Tuning a minibinder against a bacterial PAAR motif-containing protein

The binder covers a patch of beta strands and adjoining loops on a bacterial PAAR motif-containing protein. Leucine, valine, isoleucine and phenylalanine make much of this surface hydrophobic, with polar and charged residues alongside. The 91-residue minibinder meets it with two strands, one near each end of its chain.

Target sequence: MSKLVVVERDPVNGKDRHNVTGMTVSNPPVVYTGTAEFAYSGSMTQGLSDLVRVNEIAVALVTSRSALLPPETAPPAGKHSGPTGSSFVPPAPAPQPLSLVITDAPLGTGTPNAAAGSALLTINGVKVLLDGDPIDSCSGIGAPAGSNVRVQGQNFLTCAV

Starting binder sequence: SPKIEILPPNFSILIEPDEDDPDYLTVTIYDENGDEIDKITEKLSKKKGIPINFESDGDFDFDVDDDDGKIKLKFKGKIGGYKFDFEIVIN

The predicted pose of the binder on its target:
């Protein structure tokens, strides 16, 4: 069984979670303070290998980081990257999605999970990332959210698993 | 055409399929100025142990394997003080 090696700008998708403030859907609206889930949509853009390239595209490592595509603007517009957040965590009543403002910092960075990386393929002692590896999406609520990287930028550098 | 570049500070290695014969792999070594200092063309085969050795700073070995109709090249060694252990698949 082998998996493709992740390269620069391979997509990272999943969920993230943040503390938010906003207004409820009630009538009249009231202030909501709580948490929300968002779709994380980013790519591997930081800390790529400077030692190995595949078709001129840098290889990604367990020390690499993802960033949102498009980048989060400040102040956040009540959503992260990708679809509008679809889940809210108490307190009730539920907020209006369009009123959400993320209150956490930093925004948008994904970090390869401790379980990520090839056990067999290293570049200068640092493990490469493999297709499907878990990426801890940004989160402001104490535990990282779960996303995964998928290989799109190359189809011939693989590693046995 | 797929190509793999290995870029230690003192030299670089380019690995690509041979332009004229897809059964062959070409490994080209450049110095820190980008000048070619060695070029090795080897036939891809299922036989293991196609060694590549250069004088500066170590050696590495690569194996050729056929896995589900793909040619696999495994690179393991130390080059210019950097340890490499990776695999190339050619479709």
């Amino acid at each position: 069984m082998s998996k493709l090696v992740v390269v620069e700008r391979d997509p990272v998708n999943g969920k993230d979670r943040h503390n938010v403030t906003g207004m409820t859907v009630s009538n009249p609206p009231v202030v909501y303070t709580g948490t929300a889930e968002f779709a994380y949509s980013g790519s591997m853009t930081q800390g790529l290998s400077d030692l190995v390239r595949v078709n001129e595209i840098a290889v990604a490592l367990v020390t690499s980081r993802s960033a949102l595509l498009p980048p989060e603007t400040a102040p956040p517009a009540g959503k992260h990257s990708g679809p509008t957040g679809s889940s809210f965590v108490p307190p009730a009543p539920a907020p209006q999605p369009l009123s959400l403002v993320i209150t956490d910092a930093p925004l948008g960075t994904g970090t390869p999970n401790a379980a990520a990386g090839s056990a067999l393929l290293t570049i200068n002692g640092v493990k490469v990332l493999l297709d499907g590896d878990p990426i801890d999406s940004c989160s402001g609520i104490g535990a990282p959210a779960g996303s995964n990287v998928r290989v799109q930028g190359q189809n011939f550098l693989t590693c046995a698993v | 055409s797929p190509k793999i570049e290995i870029l230690p500070p003192n030299f670089s290695i380019l690995i690509e399929p041979d332009e004229d014969d897809p059964d062959y792999l070409t490994v080209t070594i450049y110095d820190e100025n980008g000048d070619e200092i060695d070029k090795i063309t080897e036939k891809l085969s299922k036989k293991k142990g196609i060694p590549i050795n250069f004088e500066s700073d170590g050696d590495f070995d690569f194996d050729v394997d056929d896995d589900d109709g793909k040619i696999k090249l495994k690179f393991k060694g130390k080059i210019g003080g950097y340890k490499f252990d990776f695999e190339i698949v050619i479709n």

All structures and binding outcomes here are computed, not measured. Each round makes substitutions in the parent, the best design so far.

Round 1. Problem: Is changing binder Ile4 to Gln predicted to improve on the parent? Solution: No, it is a step backward. Ile4, in the binder's first strand, rests against target Val54, while the Gln variant cannot be placed reliably on the target. A polar amide probably suits this hydrophobic spot poorly. The starting design remains the parent.

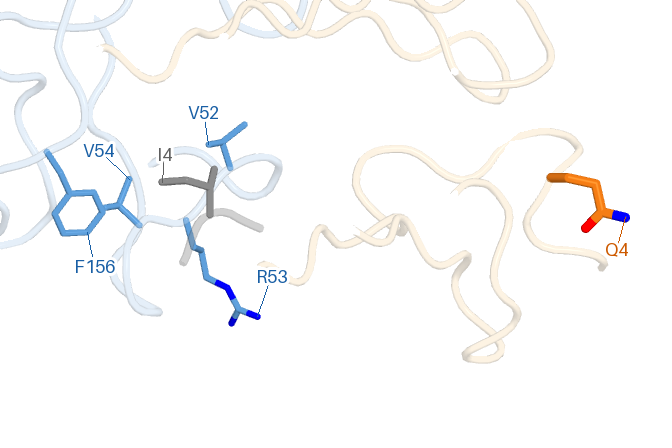
Ile4 to Gln is laid onto the parent's pose, with the old side chain gray, the new one orange, and target Val52, Arg53, Val54 and Phe156 blue. Here and below, any dashes link polar atoms that lie close in one sampled model; a bond that most other predictions lack is treated as absent in the text.

Round 2. Problem: Does the binder fare better or worse with Leu7 to Ile and Phe86 to Asn? Solution: Worse; predicted binding drops. In the parent, loop residue Leu7 lies against target Arg53, and Phe86, in the last strand, meets target Leu121. The variant has no dependable pose and is dropped. Losing a large hydrophobic ring is a plausible cause, but the two effects cannot be separated.

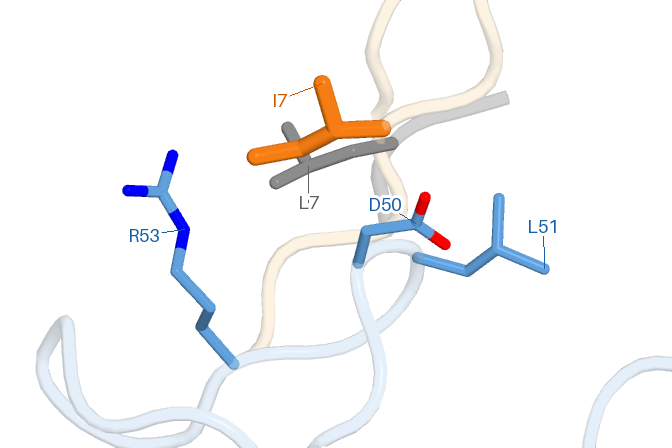
Leu7 to Ile is shown with target Asp50, Leu51 and Arg53.

Round 3. Problem: Up, down or flat: how does binder Lys3 to Ile affect predicted binding? Solution: Down. Lys3, in the opening loop, hydrogen-bonds to target Asn55 through the backbone and forms a salt bridge with target Glu56. Isoleucine has no charge and may restrict the loop's shape, which could explain the variant's uncertain placement. Lys3 stays.

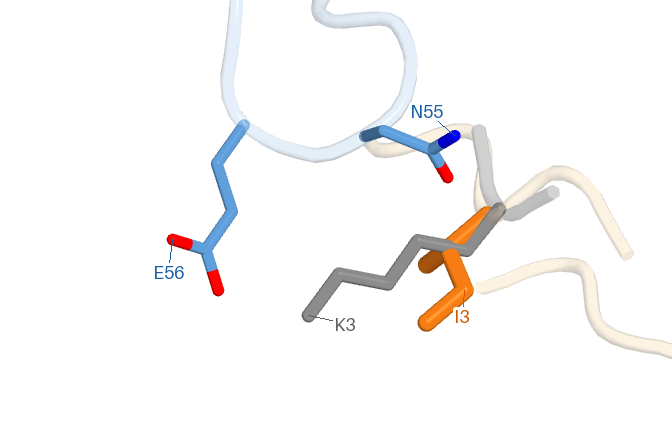
Lys3 to Ile appears beside target Asn55 and Glu56.

Round 4. Problem: With Lys83 to Tyr and Val89 to Thr, is the binder expected to become less sticky? Solution: Yes, less sticky. Both sit in the last strand, where Lys83 pairs its backbone with target Asn124 and Val89 leans on target Thr158. No trustworthy arrangement emerges for the variant, so the contacts cannot say which substitution hurts. Neither is kept.

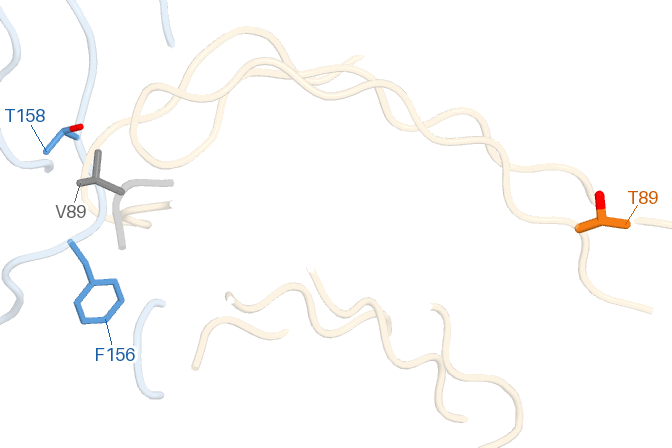
Val89 to Thr is laid onto the parent's pose near target Phe156 and Thr158.

Round 5. Problem: In which direction does binder Ile90 to Leu push predicted binding? Solution: Nowhere; it stays about level. Ile90, late in the last strand, has no steady contact with the target, and leucine only grazes target Phe156 and Leu157. Exchanging similar side chains at the fringe seems to matter little, and the parent stands.

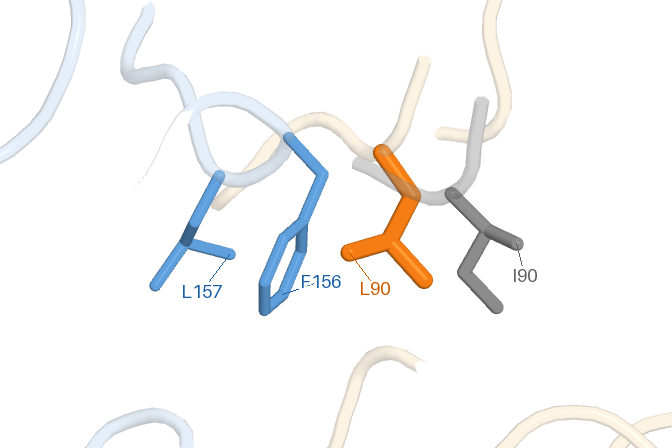
Ile90 to Leu is drawn with target Phe156 and Leu157.

Round 6. Problem: Does Phe84 to Tyr disrupt the binder's modelled association with the target? Solution: Yes, it does. Phe84, in the last strand, nestles among target Leu51, Val52 and Ile123. Tyrosine adds a hydroxyl that probably lacks a partner in these oily surroundings, and the binder's position becomes uncertain. Phe84 is retained.

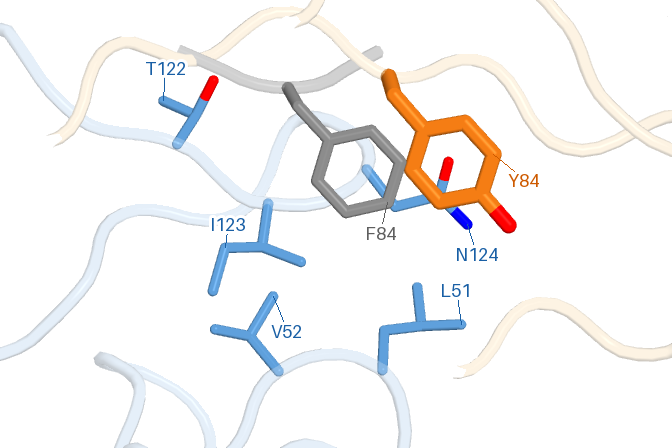
Phe84 to Tyr is shown among target Leu51, Val52, Thr122, Ile123 and Asn124.

Round 7. Problem: Is binder Glu5 to Thr a predicted improvement on the parent? Solution: No, it loses ground. Glu5, in the first strand, engages target Arg53 through backbone pairing, packing and a salt bridge. Threonine suits strands but is short and neutral, so the missing charge may be why no convincing pose appears. Glu5 stays.

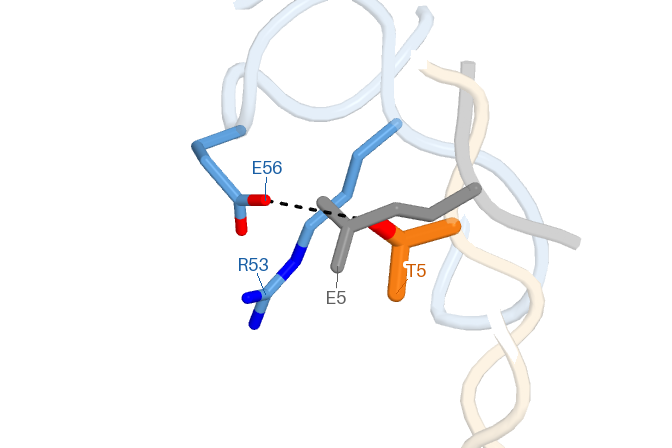
Glu5 to Thr appears with target Arg53 and Glu56.

Round 8. Problem: Before ordering a binder with Ile6 to Leu and Leu7 to Ala, should we expect better or worse binding? Solution: Worse, by prediction. Ile6, in the first strand, only brushes target Leu51, while Leu7 bonds to that residue's backbone and rests on target Arg53. The variant cannot be positioned reliably and is set aside. Alanine may be too small, though the change at position 6 could also contribute.

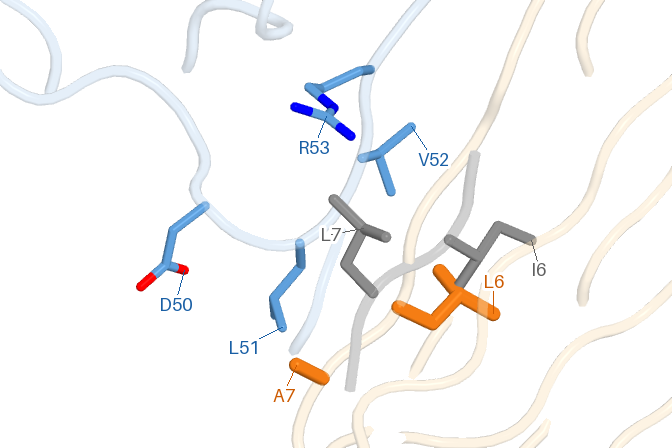
Ile6 to Leu and Leu7 to Ala are laid onto the parent's pose beside target Asp50, Leu51, Val52 and Arg53.

Round 9. Problem: Is computed binding up, down or flat with binder Leu7 to Phe and Val89 to Glu? Solution: Roughly flat. Phe7 keeps leucine's contacts and adds packing against target Leu51. Glu89 trades valine's packing on target Thr158 for backbone hydrogen bonding with it. The contacts do not explain why this brings no net gain, and the starting design is still the parent.

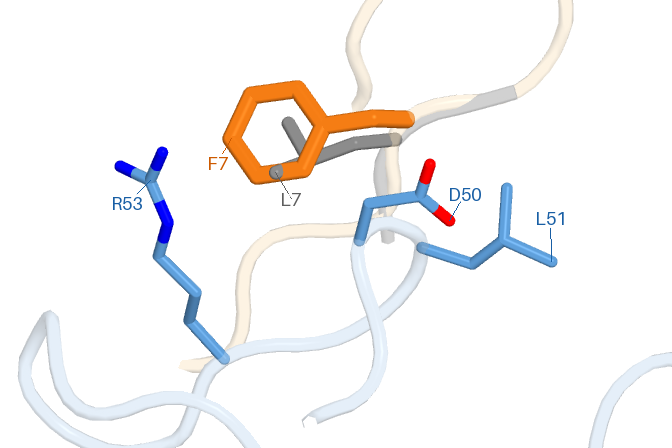
Leu7 to Phe is drawn with target Asp50, Leu51 and Arg53.

Round 10. Problem: Do Phe86 to Met and Val89 to Glu make the binder less sticky? Solution: No, it is predicted to become far stickier. Met86 keeps phenylalanine's contact with target Leu121 and also reaches target Val52. Where valine packed against target Thr158, Glu89 pairs backbones with it and hydrogen-bonds to its side chain. Between them, binder Glu87 gains backbone pairing and packing with target Leu120, and binder Ile88 meets target Leu121. The last strand seems better seated, though neither substitution can take sole credit. Both enter the new parent.

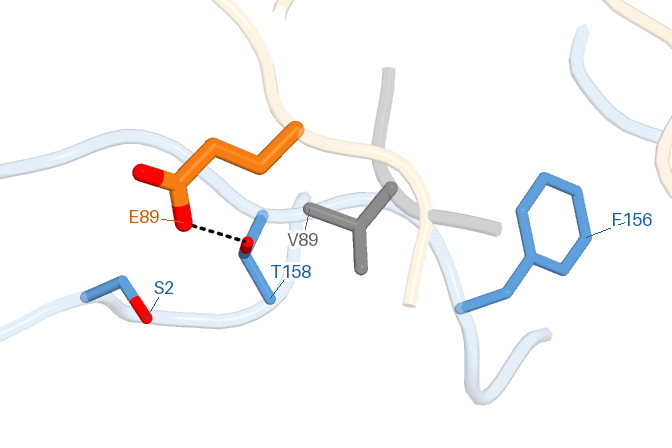
Val89 to Glu is shown with target Ser2, Phe156 and Thr158.

Round 11. Problem: Which way does binder Met86 to Leu push predicted binding? Solution: Downward. Leucine still touches target Leu121 but exchanges target Val52 for Ile123. The contacts that binder Glu87 and Ile88 just gained also disappear, suggesting that leucine's shape unsettles the adjoining stretch of strand. Met86 stays.

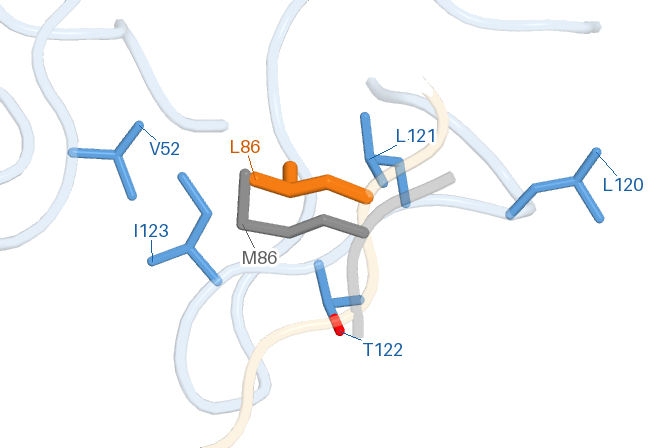
Met86 to Leu appears among target Val52, Leu120, Leu121, Thr122 and Ile123.

Round 12. Problem: Do binder Pro2 to Leu and Lys3 to Val disrupt the modelled association? Solution: Yes, severely. In the parent's opening loop, Pro2 rests on target Phe156 and Lys3 hydrogen-bonds with target Asn55. The variant finds no credible placement and is discarded. Valine is beta-branched like the isoleucine of round 3, which casts suspicion on position 3 without clearing Leu2.

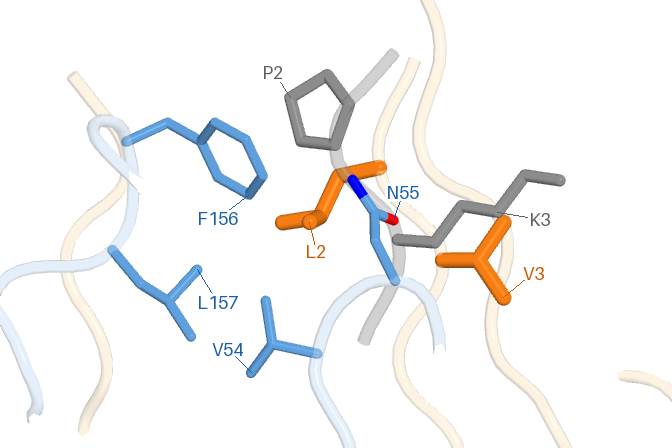
Pro2 to Leu and Lys3 to Val are drawn with target Val54, Asn55, Phe156 and Leu157.

Round 13. Problem: Is binder Pro2 to Arg predicted to improve on the parent? Solution: Yes, by a large margin. Arginine lies against target Phe156 as proline did, and binder Ser1 gains a backbone hydrogen bond to target Asn55. Removing proline's rigid ring may let the loop adjust, while arginine's long side chain suits an aromatic neighbour. This variant becomes the parent.

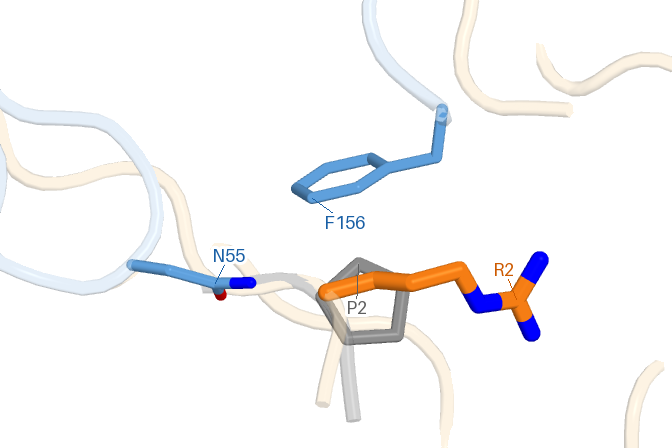
Pro2 to Arg is shown beside target Asn55 and Phe156.

Round 14. Problem: Is predicted binding better or worse with binder Lys83 to Glu and Met86 to Phe? Solution: Neither; it is about the same. Glu83 keeps the backbone pairing with target Asn124 but loses lysine's additional hydrogen bonding to it. Phe86 touches target Leu121 without reaching Val52. Unless the substitutions offset each other, methionine's extra reach appears dispensable in this parent, which stays unchanged.

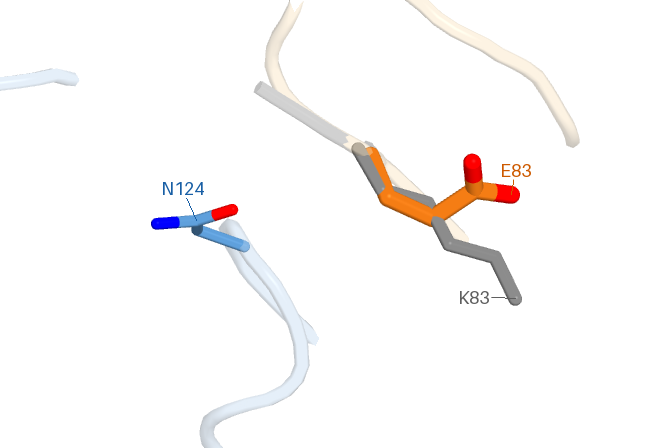
Lys83 to Glu appears next to target Asn124.

Round 15. Problem: Does binder Met86 to Gln leave computed binding up, down or flat? Solution: Far down. Met86 sits against target Val52 and Leu121, whereas the Gln variant has no reliable pose. Glutamine is about as long as methionine, so its polarity is the likely trouble, consistent with the asparagine of round 2. The parent is kept.

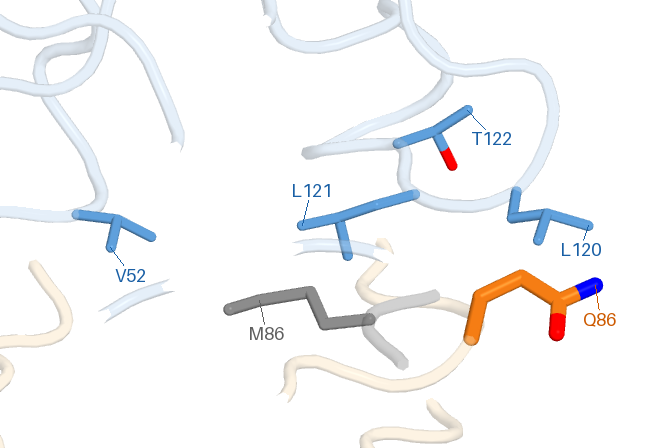
Met86 to Gln is drawn with target Val52, Leu120, Leu121 and Thr122.

The best design comes from round 13 and carries Pro2 to Arg, Phe86 to Met and Val89 to Glu. It is predicted to bind far better than the start, with a confidently modelled interface.

Final binder sequence: SRKIEILPPNFSILIEPDEDDPDYLTVTIYDENGDEIDKITEKLSKKKGIPINFESDGDFDFDVDDDDGKIKLKFKGKIGGYKFDMEIEIN

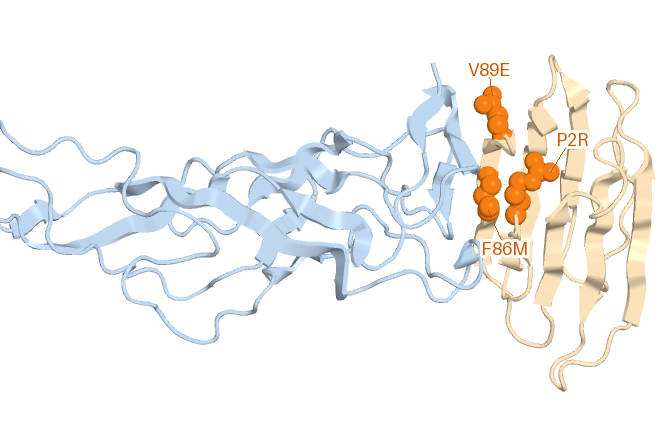
The final complex shows the target in pale blue and the binder in pale orange, with side chains that differ from the start as orange spheres.

The predictions favor a binder that pairs its backbone with the target along two strands and fills the hydrophobic patch with nonpolar side chains. In the final design, binder Ile4 meets target Leu157, binder Ile88 meets target Leu121 and Leu157, and binder Phe84 covers target Leu51, Val52 and Ile123. Binder position 86 does well with methionine, and phenylalanine does about as well alongside Glu83, but leucine falls short.

Around that core, the predictions favor binder Arg2 against target Phe156, binder Lys3 beside target Asn55, and binder Glu5 opposite target Arg53. Binder Glu89 bonds with target Thr158, though its benefit is seen only together with Met86. Position 7 appears to accept leucine or phenylalanine, and position 90 either isoleucine or leucine. The predictions argue against beta-branched residues at binder position 3, removing the charge at 5, and polar groups at 4, 84 or 86.